# Nanobody design against a Lentzea peptidase inhibitor

The target, a family I36 peptidase inhibitor from Lentzea: MLASRAAALVAGAVMAGSLYAAAPAVAGPVSPAAWSDCPANRFCMWTGVSGTARIIILRVGDADLGVPGPRPEVRSAYNRTAAPWCLYGRTNYMDLIAVVDPGGRENLPPDARVASVRPCP

The starting nanobody (numbered sequentially, not by an antibody scheme): QVQLQESGGGLVQPGGSLRLSCAASGDVSGLILSGWYRQSPGKQRELVATISSDGIPEHVYSVKGRFTISRENAKNAWYLQMNSLKPEDTGVYYCHAVFTSGSKSWGQGTQVTVSS

Co-folded model of the target and the binder:
């Protein structure tokens, strides 16, 4: 726990708990701007891992991500809504493959195929 | 805060059945989605099934027709009936809960082993 380096704080919701220090070196690639490209109260997906490459921004579900086509190869998601979102392997919300919890940022398995998506019913 | 406890795991032969139970205790207000995940050795935890607070179930394709998630609102519990079990169903099964606050909870897991 390296807790002793001050950084500019952006007061978001809650950073309760211990004391803070400046961040140590980041272990892997960090793309804060890529994740931050997802607007508040939206569900976002990307064709790259960790919020990289092309972004798809949704307010409501989409029964066929291949329309107007071609279907994006979804690799990551960020759920900035208050509801869990369900990802499906076939169009029209068939073949559930994943749930992204509220606030969740996730990389999908490399062979996942996402064809439709909606807030979980 | 919410505590989740799984039960009902065990050793079963292929083709057999088990029923898992998840009991939630503590402040369960705001629960919107309940679920089951599993983790096989050396693999990542994967989704198995979900059920909404109003009882709408969904199952991943690999278990559809064999597993059934259900919930009992009066007991703050949900269940996974697992039929026609196969060796690939072996793993640690975790219950999961999502709340309107955005918070989530996990159980500690129950082992399911399917082998001759």
């Amino acid at each position: 726990m390296l807790a002793s380096r001050a950084a500019a704080l952006v007061a978001g919701a809650v950073m309760a708990g211990s004391l803070y220090a400046a961040a140590p070196a980041v272990a892997g690639p960090v793309s804060p701007a890529a994740w931050s490209d997802c607007p508040a109260n939206r569900f976002c997906m990307w064709t790259g891992v960790s919020g990289t490459a092309r972004i798809i921004i949704l307010r409501v579900g989409d029964a066929d991500l291949g329309v107007p086509g071609p279907r994006p190869e979804v690799r990551s998601a960020y759920n900035r809504t208050a509801a869990p979102w369900c990802l499906y392997g076939r169009t029209n919300y068939m073949d559930l493959i994943a749930v992204v919890d509220p606030g969740g940022r996730e990389n999908l398995p490399p062979d996942a195929r996402v064809a439709s998506v909606r807030p979980c019913p | 805060q919410v505590q989740l406890q799984e039960s009902g795991g065990g050793l079963v032969q292929p083709g057999g059945s088990l029923r898992l139970s998840c009991a939630a205790s503590g402040d369960v207000s705001g629960l919107i989605l309940s679920g089951w995940y599993r983790q096989s050795p050396g693999k990542q935890r994967e989704l198995v099934a979900t059920i909404s607070s109003d009882g709408i179930p969904e199952h991943v394709y690999s278990v559809k027709g064999r597993f059934t998630i259900s919930r009992e609102n009066a007991k703050n519990a949900w269940y996974l009936q697992m039929n026609s079990l196969k060796p690939e169903d072996t793993g640690v099964y975790y219950c999961h809960a999502v709340f309107t606050s955005g918070s989530k909870s996990w159980g500690q897991g129950t082992q399911v082993t399917v082998s001759s």

The structures and all effects on binding are a prediction model's best guesses, not measurements.

## The CDR loops and the target's prolines

Round 1 puts tyrosine in place of Val98 in the binder's CDR3, and predicted affinity decreases sharply. Valine rests against the target's Pro102, whereas the variant has no reliable binding pose. The large, polar-tipped ring probably fits poorly where a compact hydrophobic group sat. The starting design remains the parent sequence, the one to beat.

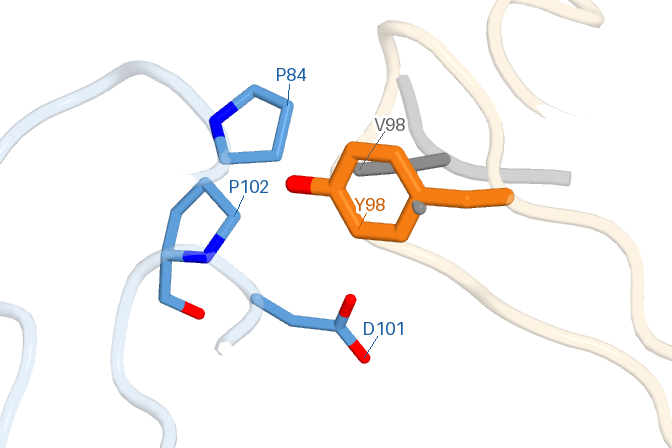
Tyrosine in place of Val98 near target Pro84, Asp101 and Pro102, with the old side chain gray, the new one orange and target residues blue. Here and below, any dashes link polar atoms that lie close in one sampled model; the discussion ignores those that don't recur across predictions.

Methionine in place of Ser52, in CDR2, is expected to reduce affinity. Serine only grazes the target's Pro121, while methionine lies against Pro84, Cys120 and Pro121. The added contact doesn't explain the loss, though a long side chain might keep the loop from settling. Serine stays.

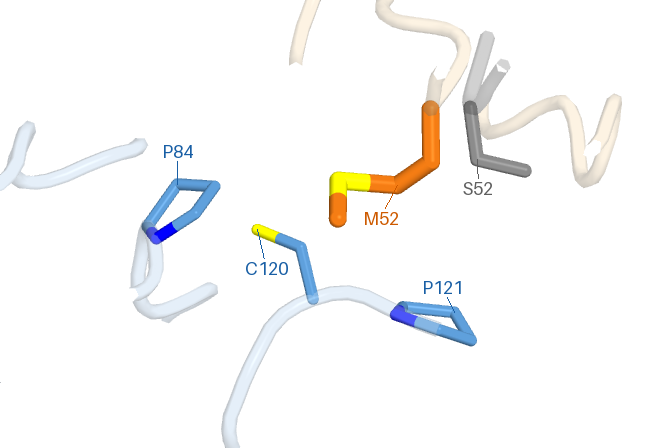
Methionine in place of Ser52, with target Pro84, Cys120 and Pro121.

With tryptophan in place of Ile56 (CDR2) and isoleucine in place of His96 (CDR3), predicted affinity decreases steeply. In the parent sequence, Ile56 leans on the target's Pro121 and His96 hydrogen-bonds to its Asp101. The variant cannot be placed with confidence. Tryptophan may be too bulky, and isoleucine's side chain cannot hydrogen-bond, so either could be responsible.

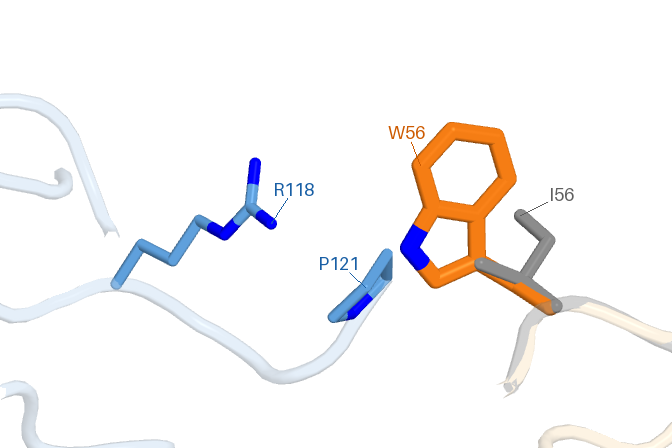
Tryptophan in place of Ile56, overlaid on the earlier pose near target Arg118 and Pro121.

Round 4 combines arginine in place of Leu33 (CDR1) with isoleucine in place of Thr100 (CDR3), which is expected to reduce affinity greatly. Leu33 covers the target's Pro84 and Cys120, while Thr100 just brushes its Ala82. No dependable pose emerges. A charge on that nonpolar patch is the likelier problem, but the pair doesn't isolate it.

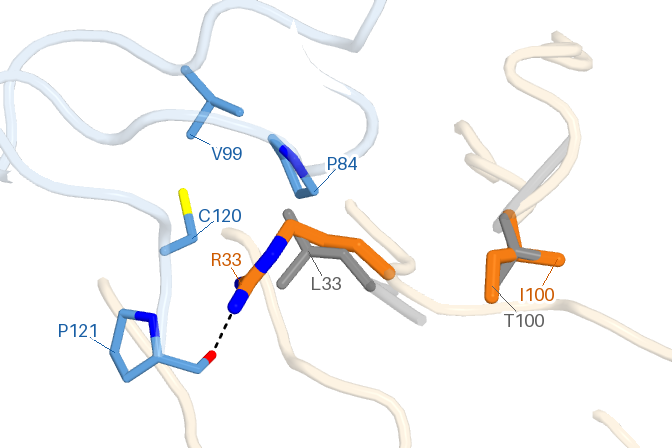
Arginine in place of Leu33 and isoleucine in place of Thr100, with target Pro84, Val99, Cys120 and Pro121.

## Around the target's Arg118 and Asp101

Next come phenylalanine in place of Glu58 (CDR2) and tyrosine in place of Gly102 (CDR3). Predicted affinity decreases by a wide margin. Glu58 hydrogen-bonds to the target's Tyr88, lies against that residue and Pro121, and forms a salt bridge with Arg118; Gly102 hardly reaches the target's Pro102. Phenylalanine can supply neither polar interaction, which may be why the variant's pose is uncertain.

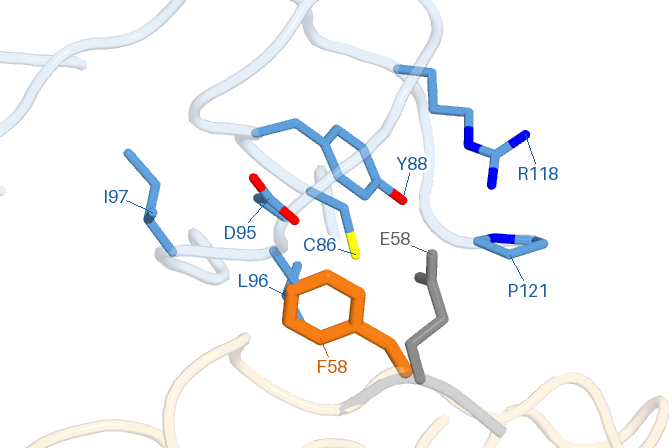
Phenylalanine in place of Glu58, overlaid on the earlier pose near target Tyr88, Leu96, Arg118 and Pro121.

Round 6 brings valine in place of Ile56 and isoleucine in place of Lys104 (CDR3), and predicted affinity increases. The shorter Val56 no longer holds contact with the target's Pro121. Ile104 still rests on the target's Asp101, but without lysine's salt bridge. Elsewhere, the binder's Val98 picks up target Pro84 and Glu58 lets go of Pro121. A small shift in seating may outweigh the lost charge pair, as exposed salt bridges are often worth little. Neither replacement can be credited alone, and both enter the parent sequence.

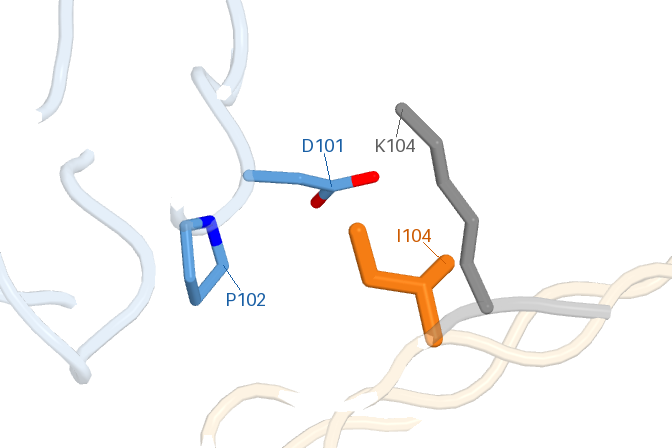
Isoleucine in place of Lys104, with target Asp101 and Pro102.

Leucine in place of Ser52, together with phenylalanine in place of Glu58, is expected to reduce affinity severely. Ser52 skims the target's Pro121, and Glu58 now holds Tyr88 without bridging to Arg118. The variant finds no convincing pose, plausibly because it both crowds position 52 and removes the hydrogen bond to Tyr88.

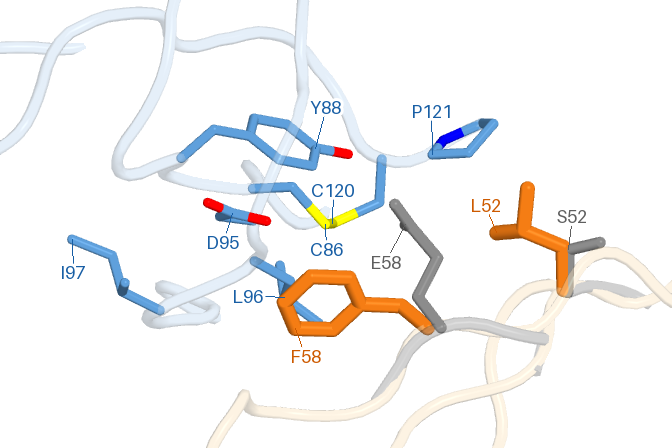
Phenylalanine in place of Glu58 and leucine in place of Ser52, overlaid on the earlier pose near target Tyr88, Cys120 and Pro121.

## The CDR3 tip and the CDR2 loop

Round 8 tries tyrosine in place of Gly102 on its own, and predicted affinity decreases. Glycine sits at the fringe of the target's Ala82 and Pro102, and tyrosine makes firm contact with both. Those contacts don't account for the result; perhaps the turn needs glycine's backbone freedom. The loss is milder than in round 5, hinting that replacing Glu58 contributed there, although the parent sequence differs.

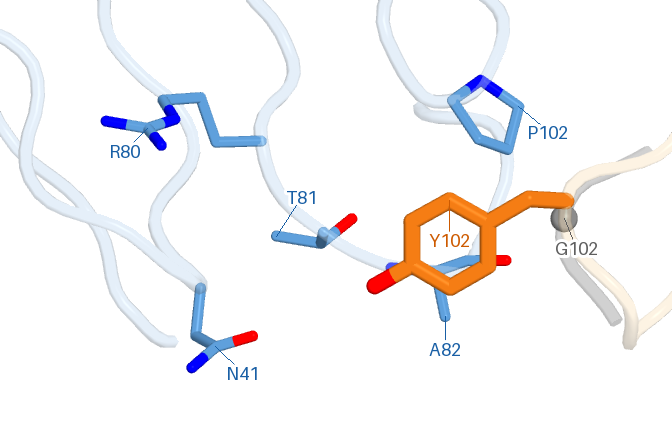
Tyrosine in place of Gly102, with target Arg80, Thr81, Ala82 and Pro102.

A large decrease in predicted affinity follows from methionine in place of Leu33 plus tyrosine in place of Ser52. Leu33 by now spans the target's Pro84, Val99 and Cys120, with Ser52 still at the edge of Pro121. The model cannot settle on a pose. Methionine is a fairly conservative substitute for leucine, so suspicion leans toward more bulk at 52.

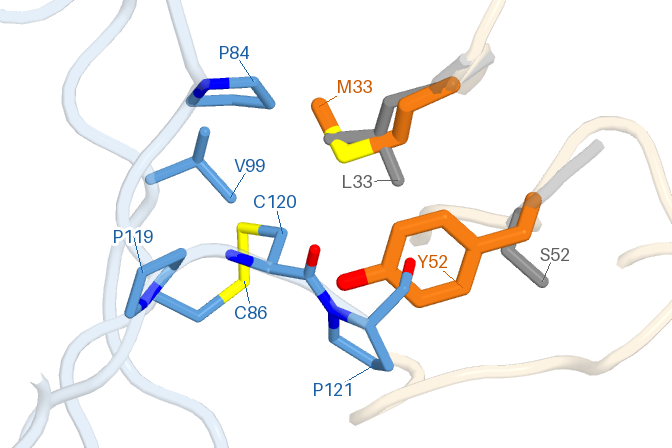
Methionine in place of Leu33 and tyrosine in place of Ser52, overlaid on the earlier pose near target Pro84, Val99, Cys120 and Pro121.

In round 10, tyrosine in place of Glu58 and phenylalanine in place of Gly102 are expected to reduce affinity drastically. Glu58's bond to the target's Tyr88 and Gly102's light touch on Ala82 and Pro102 give way to an unreliable pose. Tyrosine can hydrogen-bond, but lacks glutamate's charge and shape, and a ring at 102 has already proved unfavorable in the predictions.

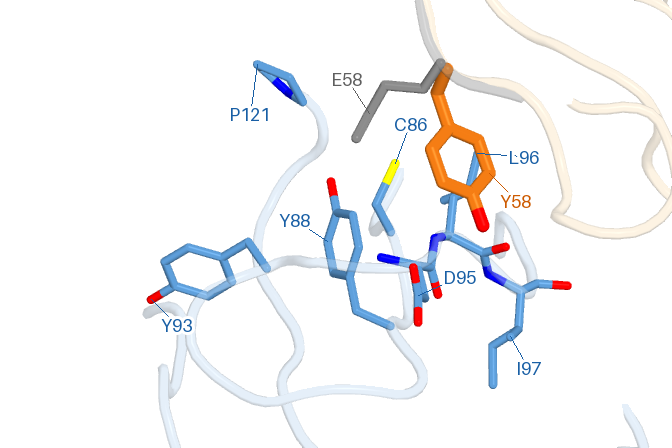
Tyrosine in place of Glu58, overlaid on the earlier pose near target Tyr88, Tyr93, Leu96 and Pro121.

Alanine in place of Thr100 leaves predicted affinity essentially unchanged. Both side chains only brush the target's Ala82, so threonine's hydroxyl seems to contribute little. The parent sequence keeps Thr100.

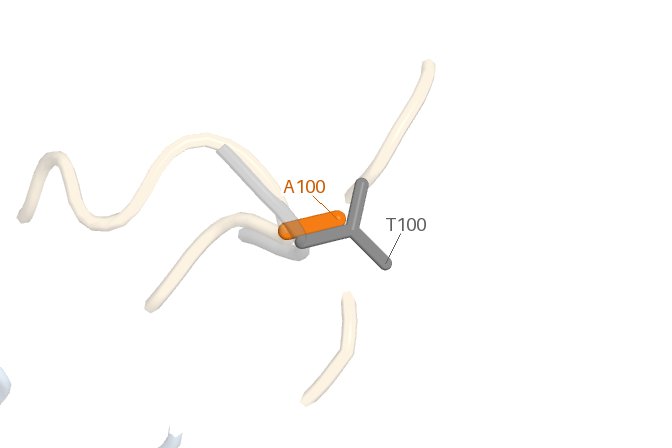
Alanine in place of Thr100, with no target residue close enough to be drawn.

Glycine in place of Ser52 is expected to enhance affinity. Position 52 itself still scarcely meets the target's Pro121, but its neighbors engage: the binder's Ser53 forms a backbone-to-backbone hydrogen bond with that proline, and Asp54 settles against it. Removing the side chain probably lets CDR2 bend or approach more closely, which fits the losses in every variant with a larger residue here. Gly52 is carried forward.

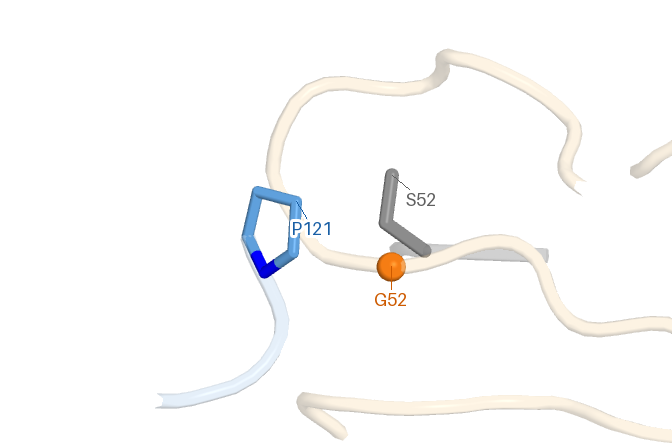
Glycine in place of Ser52, with target Pro121.

## The surface around the target's Pro84

Round 13 pairs valine in place of Leu33 with asparagine in place of Asp54 (CDR2), and predicted affinity decreases sharply. Valine keeps the target's Pro84 but no longer reaches Val99 or Cys120, while Asn54 touches Pro121 as aspartate did. The contacts point to lost hydrophobic coverage at 33, though removing the charge at 54 could also matter.

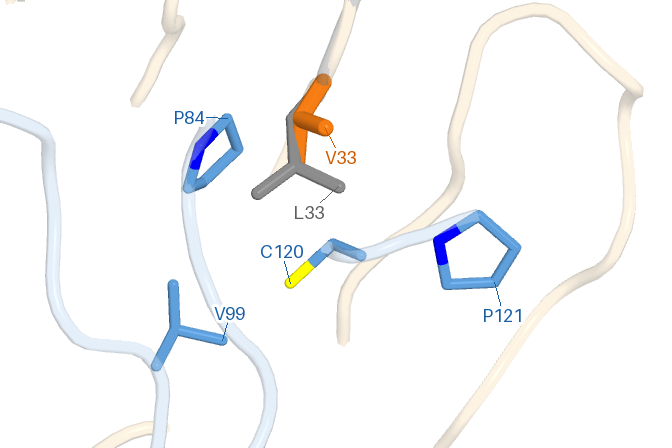
Valine in place of Leu33, with target Pro84, Val99, Cys120 and Pro121.

With glycine in place of Leu33 and tyrosine in place of Asp54, the decrease in predicted affinity is again large. Glycine leaves no side chain to cover the target's Pro84, Val99 and Cys120, and tyrosine brings a ring where aspartate met Pro121. Either might explain why no trustworthy pose is found.

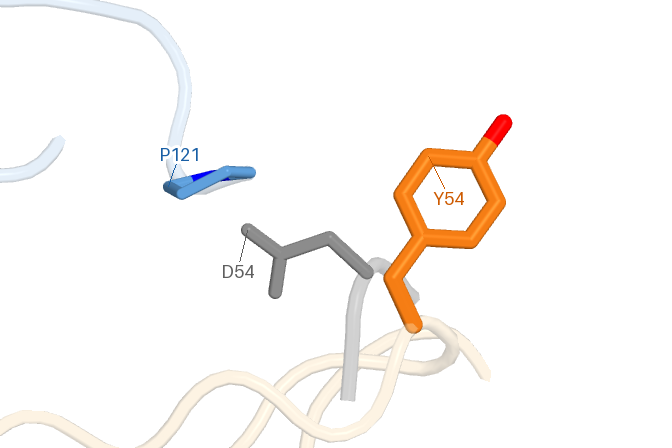
Tyrosine in place of Asp54, overlaid on the earlier pose near target Pro121.

Two neighboring CDR1 replacements, glutamate in place of Ile32 and phenylalanine in place of Leu33, are expected to reduce affinity greatly. Both original side chains lie on the target's Pro84, with leucine extending to Val99 and Cys120. The variant's placement is doubtful. A charge beside this nonpolar patch may be costly, and a rigid ring may not fit where leucine does.

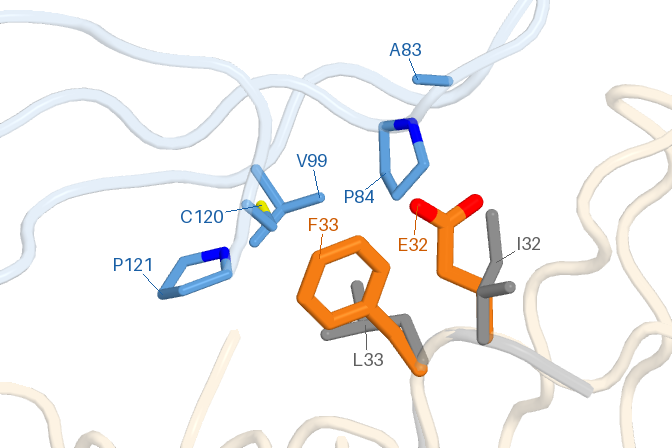
Phenylalanine in place of Leu33 and glutamate in place of Ile32, overlaid on the earlier pose near target Pro84, Val99 and Cys120.

Round 16 has tyrosine in place of Val98 and aspartate in place of Gly102. Predicted affinity decreases steeply. Val98 had bridged the target's Pro84 and Pro102, with Gly102 just skirting Ala82 and Pro102, and the variant lacks a credible pose. Tyr98 alone did as much in round 1, so aspartate's share is unclear.

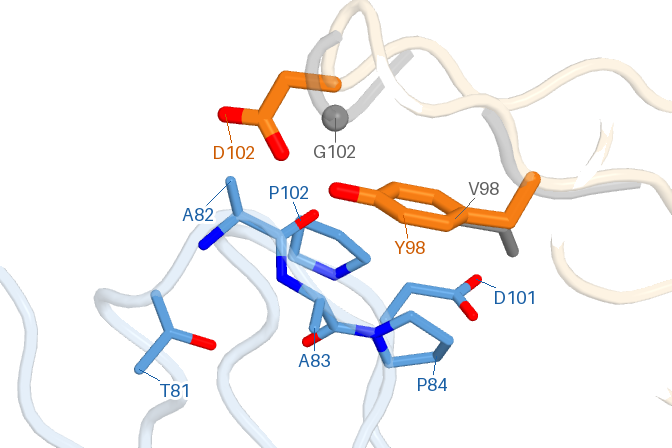
Tyrosine in place of Val98 and aspartate in place of Gly102, overlaid on the earlier pose near target Ala82, Pro84 and Pro102.

Glycine in place of Ile32, along with glutamate in place of Asp54, is expected to enhance affinity. Position 32 gives up the target's Pro84, position 54 gives up Pro121, and Ser53's backbone hydrogen bond disappears. Meanwhile, the binder's Glu58 regains its salt bridge with target Arg118. Looser loop edges may let the central contacts seat better, though the replacements can't be separated. Both join the parent sequence.

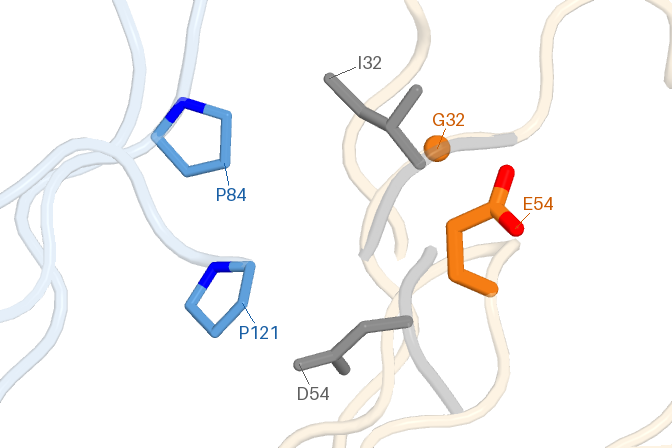
Glycine in place of Ile32 and glutamate in place of Asp54, with target Pro84 and Pro121.

Predicted affinity decreases in round 18, with phenylalanine in place of Val98 and valine in place of Ile104. Phe98 still contacts the target's Pro84 and Pro102. Ile104 had come to touch both Asp101 and Pro102 on the target, but valine reaches only Asp101, and the binder's His96 stops nestling against that aspartate. The ring may push CDR3 outward, or valine may simply be too short. Neither is kept.

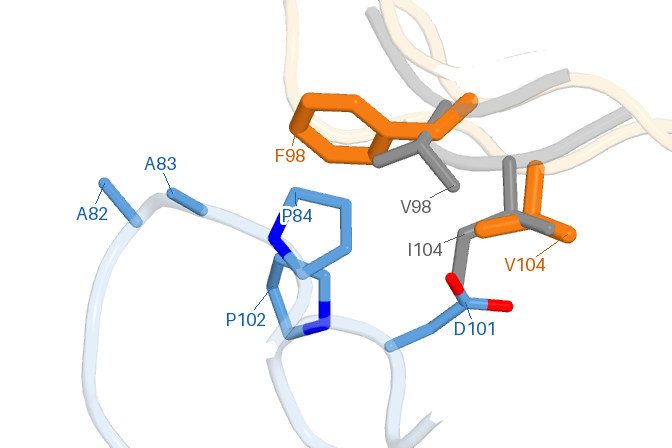
Phenylalanine in place of Val98 and valine in place of Ile104, with target Pro84, Asp101 and Pro102.

## The whole interface

The best design comes from round 17 and differs from the start at Gly32, Gly52, Glu54, Val56 and Ile104. Its interface is modelled with confidence, and its predicted affinity is far higher.

Final sequence: QVQLQESGGGLVQPGGSLRLSCAASGDVSGLGLSGWYRQSPGKQRELVATIGSEGVPEHVYSVKGRFTISRENAKNAWYLQMNSLKPEDTGVYYCHAVFTSGSISWGQGTQVTVSS

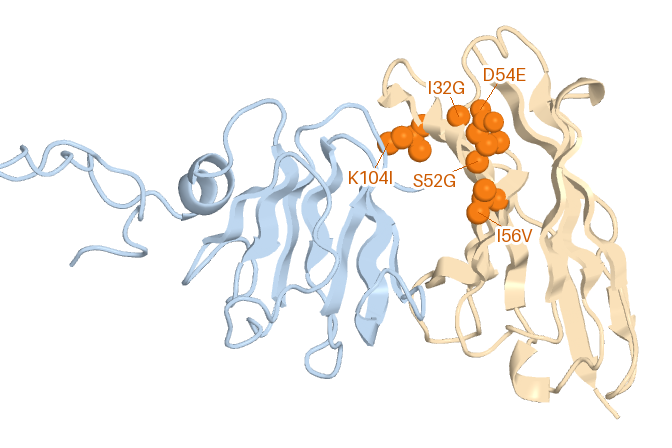
The final complex, with the target pale blue, the binder pale orange and side chains that differ from the start as orange spheres.

The predictions favor medium-sized aliphatic side chains on this target's nonpolar surfaces. The binder's Leu33 covers Pro84, Val99 and Cys120, its Val98 spans Pro84 and Pro102, and its Ile104 lies against Asp101 and Pro102. Framework Leu47, never varied, rests on the target's Leu96, Ala98 and Val99.

The favored polar anchors are the binder's Glu58, an acid for Tyr88 and Arg118, and its His96, a hydrogen-bond partner for Asp101. Every variant replacing Leu33, Glu58 or His96 has much lower predicted affinity, though each also carries a second replacement.

At the edges, the predictions favor leaving room: glycine at binder positions 52 and 102, with no need for direct contact from 32, 54 or 56. They argue against bulk at 52 and aromatic rings at 58, 98 or 102, even where a larger side chain touches more of the target.